The target was the acyl-coenzyme A thioesterase PaaI from Bacteroidota.

Target sequence: MIVENHIQKDEFAKLIGIEILEAYNGYAKMRMPITKNHLNGLGSVQGGALFTLADYTMGAASNSMGGECVTLNAQIDYFRGKSEGVLISIAKPVKQGKTIILYDVEVRMEDTDQLIAVFRGTAFRKR

Starting antibody Fv, with heavy (HC) and light (LC) chains each numbered sequentially: VH: EVQLVESGGGVVQPGGSLRLSCAVSGFTVSSNVMHWVRQAPGKGLDWVSLISIYEDFKYYADSVKGRFTISRDSSKNSLYLQMNSLRTEDTALYYCAKLFRVDPDDATVAFDIWGQGTMVTVSS VL: DIQMTQSPSSLSASVGDRVTITCRASQSSGNELNWYQQKPGKAPKLLIYVASSLHSGVPSRFSGSGSGTDFTLTISSLQPEDFATYYCQQYKGGRFTFGPGTKVDIK

Backbone model:
């Protein structure tokens, strides 16, 4: 289930090939096939691409409950470098306040379920 | 007690079909990436297929793509391999296997649990 | 496609010998290289994962080393139960590739 809203209009997410699999009830799941355009100079997925994937997943999750949410802050830890394959990103709420929603996002390999990155972020509900 | 038990092997003519089963106990088949790996008599190991826990995405070795279909049934905690258009080079002992999880939150790419295998012989 | 080689293809050794087996991959996967032991009529048994990490219950006489494309399995003092075939296995980009195996026989 994918709630339709402004999150589908994100041109940067489209540019890097992020696919929405689920986005509803404060939850989201994303898919991103790795391409050469994601790779850093060492041949691994660039940290910024991983951050964008995780942040977009939190954005879809928080905005799936109505209103307009933006990222207030986030931190990401990177565990593995990969040069090919498909990434899965899943956002789950940790704590849901009226204005502040705390999220955990995990990025994993589609085929092996290996952990790639863990993201902790705070979504801010503007309205 | 973790256990994988393969069945459904047998002798079949080229062009025929077989369906292999892997009964899983000690863990949930739908929560783990499950694999088929085969070994021809007197030969080495040859990876065949996996099924992901994410939307049931499926991956195949080039040698079997289009002919084999991996699937699972959560209600029976079982993994399957439907083999169609069988060839003599598909003759092998077929194992099901899972990836080793060094802790609950992470997987490796190593196979720690294997079944005993089921023999498939494709001959005229 | 990834080509894997193992050297030697077979060897004969005595109990107590130090045995070294090498594995070479045509493409690097960093440290995503694993080692298995297989005895006749049995399923493979995981020995080493992530190039050098010893799987639970595996004796300390087994060790793994290497990275990139070149890897080594060492048995520091061969025991009677170590006569088997040894396989390396790489993962890269959705591909699980096994080496051709090294058979270790009693001299």
């Amino acid at each position: 289930m994918i709630v339709e809203n402004h999150i589908q209009k994100d041109e940067f997410a489209k540019l890097i090939g992020i696919e929405i699999l689920e986005a509803y009830n404060g939850y989201a799941k994303m898919r991103m096939p790795i391409t050469k355009n994601h790779l850093n100079g060492l041949g691994s997925v660039q940290g910024g691409a991983l951050f964008t994937l995780a942040d977009y997943t939190m954005g879809a999750a928080s905005n799936s409950m109505g209103g307009e949410c933006v990222t207030l802050n986030a931190q990401i830890d990177y565990f593995r470098g990969k040069s090919e394959g498909v990434l899965i990103s899943i956002a789950k709420p940790v704590k849901q306040g009226k204005t502040i929603i705390l999220y955990d996002v995990e990025v994993r390999m589609e085929d092996t379920d290996q952990l790639i990155a863990v993201f902790r972020g705070t979504a801010f509900r503007k309205r | 007690e973790v256990q994988l038990v393969e069945s459904g092997g047998g002798v079949v003519q080229p062009g025929g079909s077989l369906r292999l089963s892997c009964a899983v106990s000690g863990f949930t088949v739908s929560s783990n990436v499950m694999h088929w790996v085969r070994q021809a008599p007197g030969k080495g190991l040859d990876w065949v297929s996996l099924i992901s826990i994410y939307e049931d995405f499926k991956y195949y070795a080039d040698s079997v793509k289009g002919r084999f279909t991996i699937s699972r049934d959560s209600s029976k905690n079982s993994l399957y391999l439907q083999m169609n258009s069988l060839r003599t080079e598909d003759t092998a002992l077929y194992y099901c296997a899972k990836l080793f999880r060094v802790d609950p939150d992470d997987a490796t790419v190593a196979f720690d649990i294997w079944g005993q295998g089921t023999m498939v012989t494709v001959s005229s | 496609d990834i080509q894997m080689t193992q050297s030697p293809s077979s060897l004969s050794a005595s109990v107590g010998d130090r045995v070294t087996i090498t594995c070479r991959a045509s493409q690097s996967s960093g440290n995503e290289l694993n080692w298995y032991q297989q005895k006749p009529g049995k399923a493979p048994k995981l020995l080493i994962y992530v190039a050098s990490s010893l799987h639970s219950g595996v004796p300390s006489r087994f060790s793994g080393s290497g990275s990139g494309t070149d890897f080594t399995l060492t048995i520091s003092s061969l025991q009677p139960e170590d006569f088997a075939t040894y396989y390396c296995q790489q993962y890269k980009g959705g591909r699980f590739t096994f080496g051709p195996g090294t058979k270790v026989d009693i001299k």

All structures and binding outcomes here were predictions, with no experimental measurements behind them.

HC S52P+L99I+R101P+D105S, compared with the starting design, produced much looser predicted binding. HC S52 had hydrogen-bonded to the backbone of target E110, and HC L99 had rested on target T112. HC R101 had formed a salt bridge with target D113, and the HC D105 backbone had bonded to target R108. The mutant could not be placed reliably, but proline cannot supply the serine's hydroxyl or the arginine's charge, and may have distorted both loops.

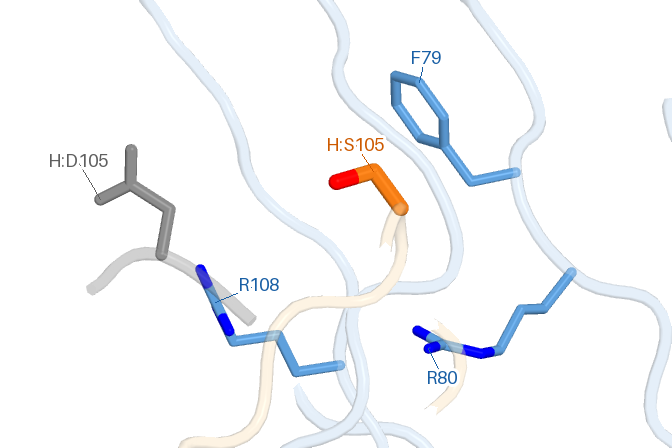
HC D105S near target F79, R80 and R108, overlaid on the earlier pose, with the old side chain gray, the new one orange and target residues blue. Dashes in these pictures mark polar contacts in a single prediction; some don't hold up in repeat predictions, and the text doesn't count them.

The mutant carrying HC E55D+D106N+A107P was predicted to fall far short of the running best, still the starting design. Its position on the target was uncertain. HC E55 had paired with target K29, while the HC D106 carboxylate and HC A107 backbone had both held target R80. Asparagine removed that charge and proline restricted the backbone, plausibly loosening this hold.

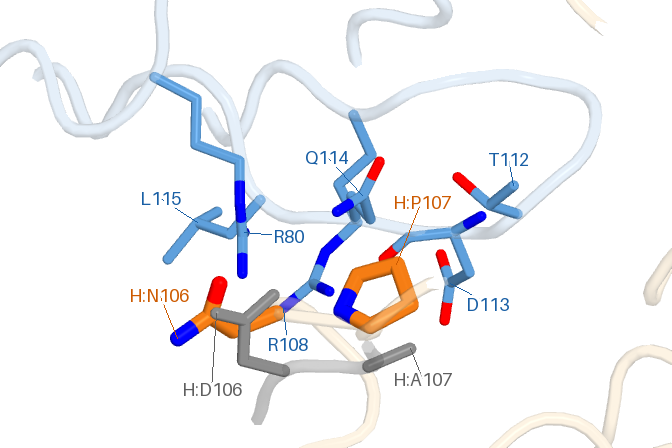
HC D106N+A107P near target R80, R108 and L115, overlaid on the earlier pose.

Introduced into the binder, HC L50A+S52G with LC K92R gave a severely compromised predicted affinity. No dependable pose emerged. Trimming the CDR-H2 side chains may have cost HC L50's packing on target D111 and HC S52's bond to target E110. LC R92 retained the charge with which lysine had engaged target E84.

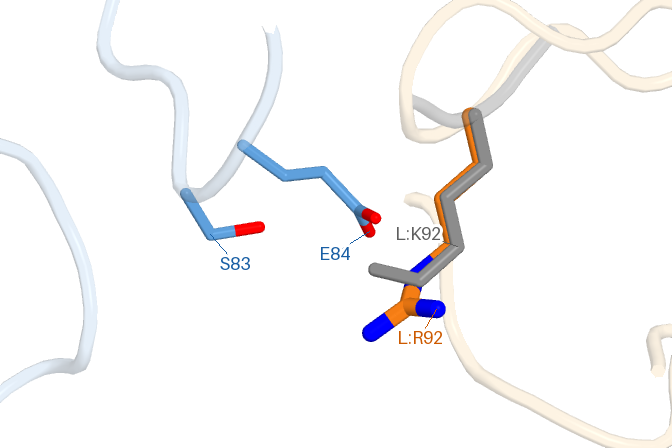
LC K92R near target S83 and E84, overlaid on the earlier pose.

HC L99Q+D103S with LC E32D left the antibody a stronger predicted binder, and this mutant became the running best. Like leucine, HC Q99 packed on target T112, but its amide also hydrogen-bonded to that residue's backbone. The shorter LC D32 kept the salt bridge to target K82 and the bond to target Q114, while HC 103 made no lasting contact in either form. HC A107 also settled against target D113. The added backbone bond was a plausible source of the gain, though it was not tested alone.

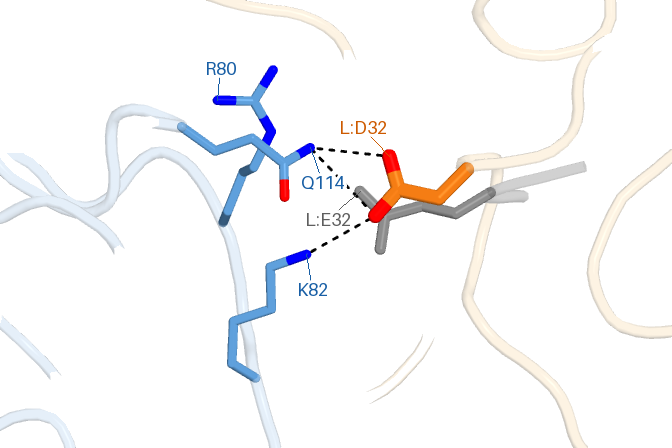
LC E32D with target R80, K82 and Q114.

HC S31D with LC K92R+G94S produced far looser modelled binding than the running best. HC 31 stayed out of contact, and LC S94 gained hydrogen bonds to target E84. However, LC R92 lay near the similarly positive target R80, which exchanged its salt bridge with HC D106 for one with LC D32. Packing on target I90 and D113 also diminished, so the rearrangement apparently cost more than the new bonds repaid.

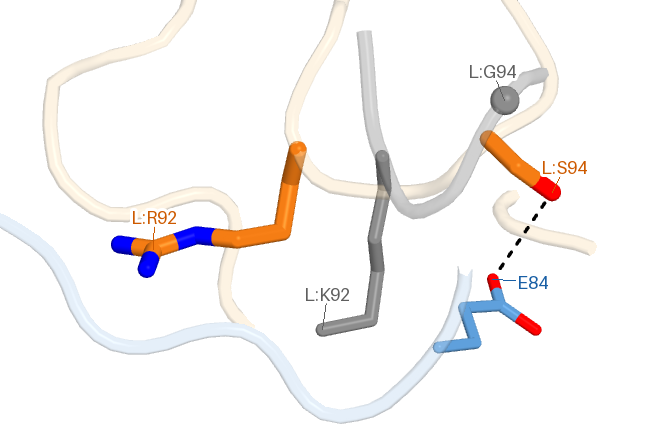
LC K92R+G94S with target E84, the old binder overlaid on the new pose.

With HC D106E+V109T and LC K92R+G94S, the binder was predicted to underperform the running best badly. HC D106 had linked target R80 and the target L115 backbone, an arrangement that a longer glutamate might not fit. HC V109 had packed on target T112 and Q114, whereas both LC sites had only grazed the target. Without a trustworthy pose, the cause remained open.

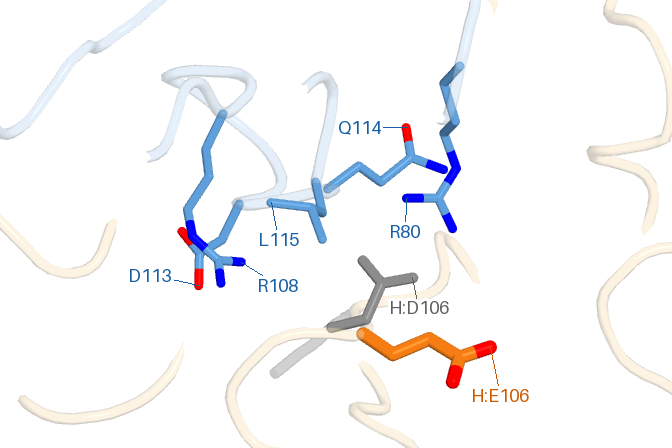
HC D106E near target R80, R108 and L115, overlaid on the earlier pose.

Adding HC F57L+Q99I+D105E and LC Y91N sharply reduced the computed affinity. The mutant's placement was unresolved, but it had shed useful chemistry. The HC F57 ring had lain against target R31 and E110, and the LC Y91 ring against target D111 and T112, with a hydrogen bond to the aspartate. Isoleucine also lacked the amide that HC Q99 had offered the target backbone.

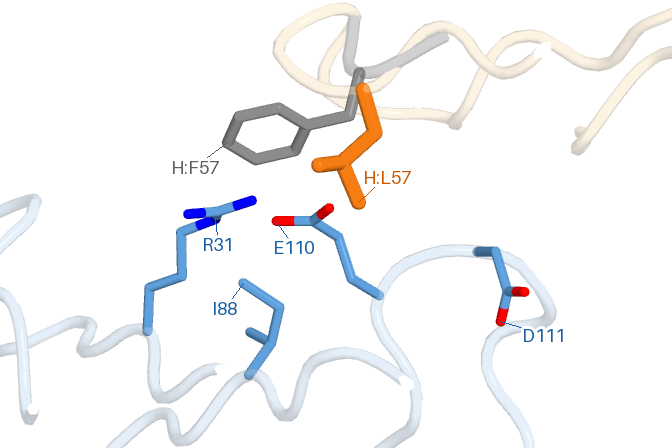
HC F57L near target R31, I88 and E110, overlaid on the earlier pose.

HC E55Q+A107T+V109Y with LC K92L made a much weaker predicted binder, with no convincing pose. Charges disappeared near target E22 and E84, and bulk was added where HC A107 and V109 had fitted against target T112, D113 and Q114. Crowding there was one possible explanation.

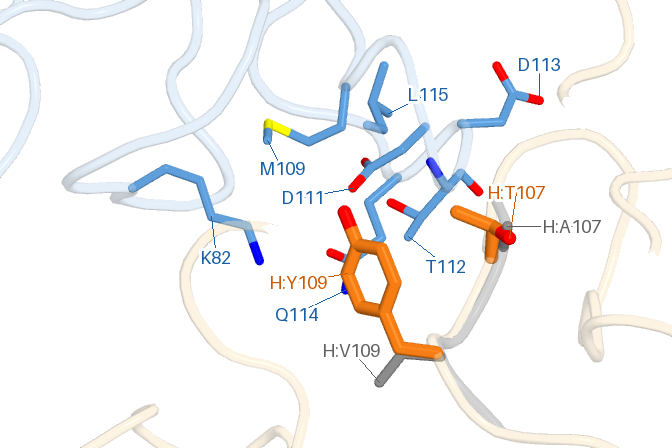
HC A107T+V109Y near target T112, D113 and Q114, overlaid on the earlier pose.

HC K58P with LC L33F+G94S produced tighter predicted binding and was carried forward as the running best. Where glycine had only brushed target D111, LC S94 hydrogen-bonded to it, a natural role for a small hydroxyl beside a carboxylate. HC 58 and LC 33 had no steady target contacts before or after, though they may have shaped their loops. Since LC G94S had also appeared in poorer mutants, any benefit seemed to depend on its surroundings.

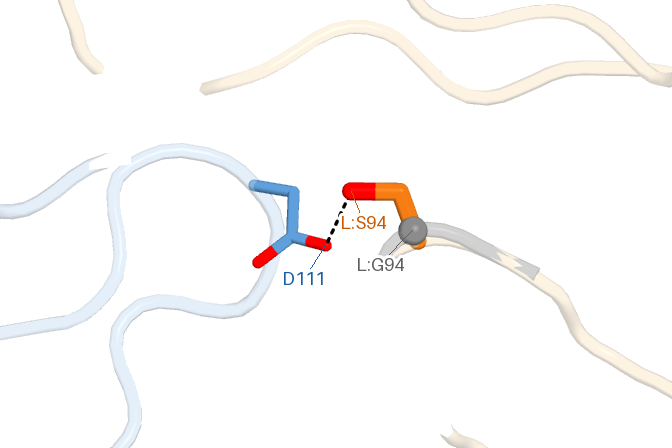
LC G94S with target D111.

The binder carrying HC E55D+F57Y+V109T and LC K92R outperformed the running best in predicted binding and replaced it. HC Y57 kept phenylalanine's packing on target E110 while also packing on and hydrogen-bonding to target R31. LC R92 traded a bond to target S83 for a salt bridge with target E84. HC D55 still paired with target K29, and HC T109 kept contact with target Q114 but left T112. All but HC F57Y had featured in earlier losses, showing how little a combination revealed about any single mutation.

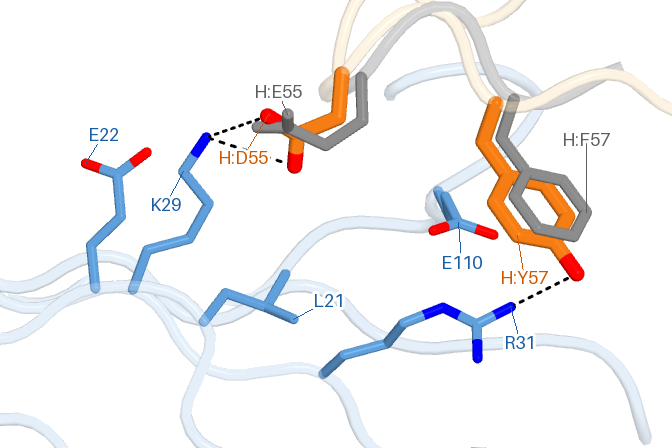
HC E55D+F57Y with target E22, K29, R31 and E110.

Introducing HC D106F+A107H with LC Y91N greatly lowered the predicted affinity. HC H107 made new hydrogen bonds to target D113 and Q114. Yet HC F106 could form neither aspartate's salt bridge to target R80 nor its bond to the target L115 backbone. LC N91 lost contact with target D111, and HC Y57 left target R31. These losses probably outweighed the gains.

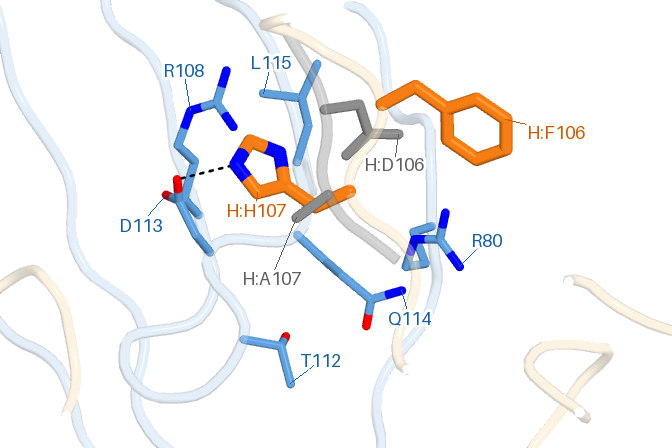
HC D106F+A107H with target R80, D113, Q114 and L115.

HC D55L+D56N+F100L with LC N31D left the antibody a far weaker predicted binder, docked in a different pose. Instead of pairing with target K29, HC L55 lay against target Q75, D77 and V118 through R120. HC N56 grazed target D77, LC D31 paired with target R80, and HC 100 remained out of contact. Removing negative charge from CDR-H2 may have helped release the original orientation.

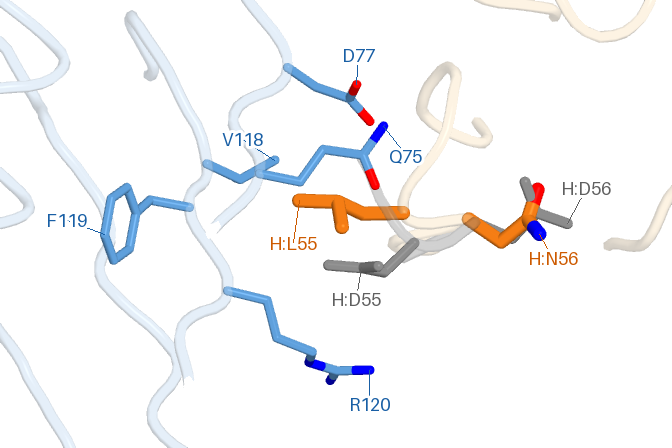
HC D55L+D56N with target Q75, D77 and V118 through R120, the old binder overlaid on the new pose.

LC G93D+S94A+F96V produced looser predicted binding than the running best. LC D93 put a negative charge against target E84, which likely repelled it. LC A94 still bonded to target D111 through its backbone but had no hydroxyl, and LC V96 no longer reached target T112 as phenylalanine had. HC Y57 also lost target R31.

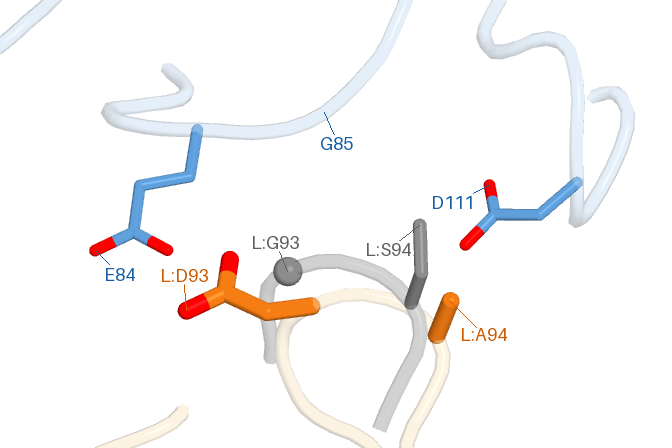
LC G93D+S94A with target E84, G85 and D111.

The HC V33H+Q99L+R101Y mutant was predicted to trail the running best by a wide margin. HC H33 extended valine's contact with target T112 to the neighboring residues and bonded to the target E110 backbone. However, HC L99 gave up the bond to the target T112 backbone, and HC Y101 replaced the salt bridge to target D113 with a neutral hydrogen bond. Bonds to target R31 and L115 also vanished. Broader packing apparently could not compensate.

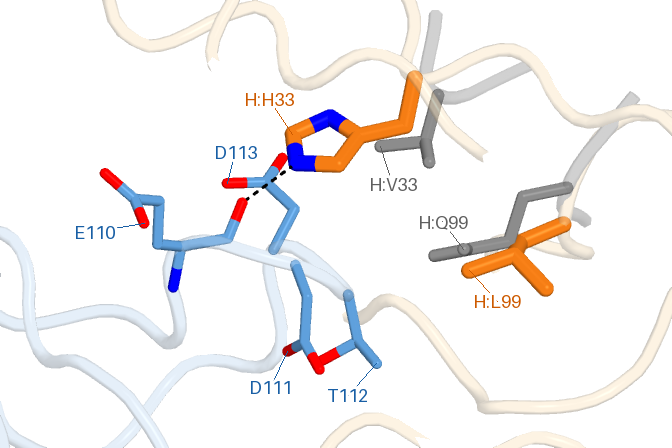
HC V33H+Q99L with target E110 through D113.

Once introduced, HC I53P+R101N with LC R95I gave a much poorer computed affinity and no reliable pose. HC I53 had packed on target D113, while HC R101 and LC R95 had formed salt bridges with target D113 and E84, respectively. Stripping positive charge from opposite this acidic surface was a likely contributor.

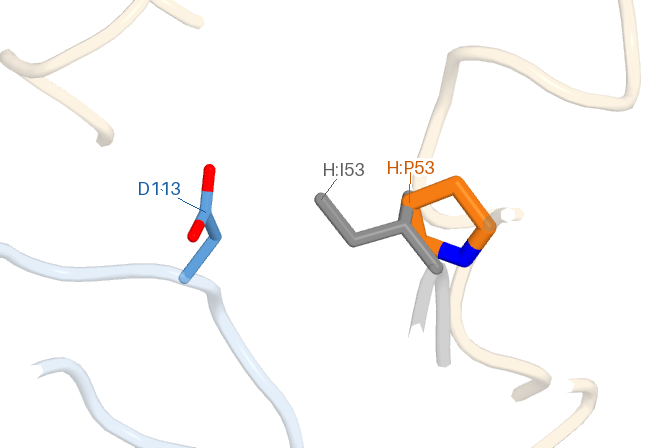
HC I53P near target D113, overlaid on the earlier pose.

HC I53H+Y59F+A107L made a much weaker predicted binder, whose placement was doubtful. Phenylalanine lacked the hydroxyl with which HC Y59 had bonded to target E110. HC I53 and A107 had both rested on target D113, where an imidazole and a bulky leucine may have fitted poorly.

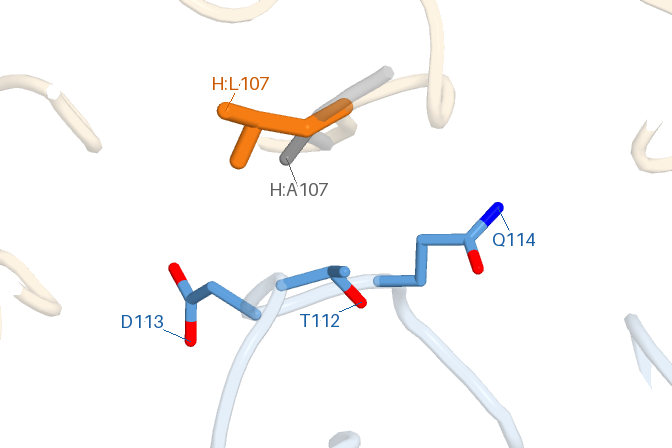
HC A107L with target T112, D113 and Q114.

The best design overall carried HC E55D+F57Y+K58P+L99Q+D103S+V109T and LC E32D+L33F+K92R+G94S. It had a confidently modelled interface and was predicted to bind far better than the starting design.

Final sequence: VH: EVQLVESGGGVVQPGGSLRLSCAVSGFTVSSNVMHWVRQAPGKGLDWVSLISIYDDYPYYADSVKGRFTISRDSSKNSLYLQMNSLRTEDTALYYCAKQFRVSPDDATTAFDIWGQGTMVTVSS VL: DIQMTQSPSSLSASVGDRVTITCRASQSSGNDFNWYQQKPGKAPKLLIYVASSLHSGVPSRFSGSGSGTDFTLTISSLQPEDFATYYCQQYRGSRFTFGPGTKVDIK

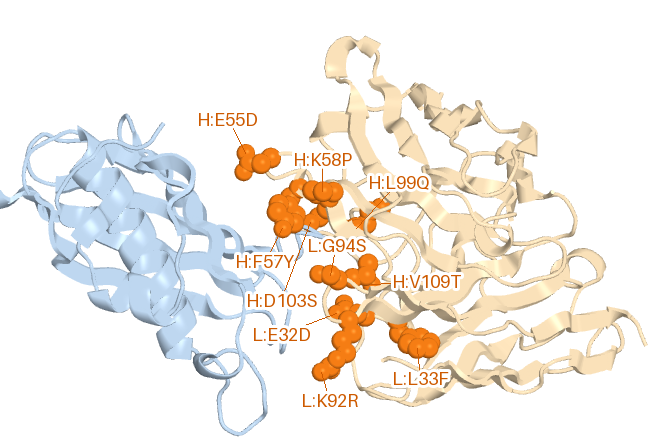
The final complex, with the target pale blue, the binder pale orange and side chains differing from the start as orange spheres.

Overall, the predictions favored a binder that surrounded the target's acidic loop, E110 through L115, with hydrogen-bonding side chains. Tyrosines at HC 54, HC 59 and LC 91 combined packing with bonds to its carboxylates, supported by serines at HC 52 and LC 94 and glutamine at HC 99. Tyrosine at HC 57 reached target R31, and phenylalanine at LC 96 covered target T112. Favored designs also matched charges, with HC R101 facing target D113 and LC R92 and R95 facing target E84. Aspartates at HC 55, HC 106 and LC 32 met target K29, R80 and K82, respectively.

Although mutations were only tested in groups, the predictions argued against neutralizing these charge pairs, placing an acid beside target E84, shrinking the contacting aromatics, enlarging HC A107 or putting proline at contact positions. They favored modest substitutions that added a polar interaction while preserving the existing network.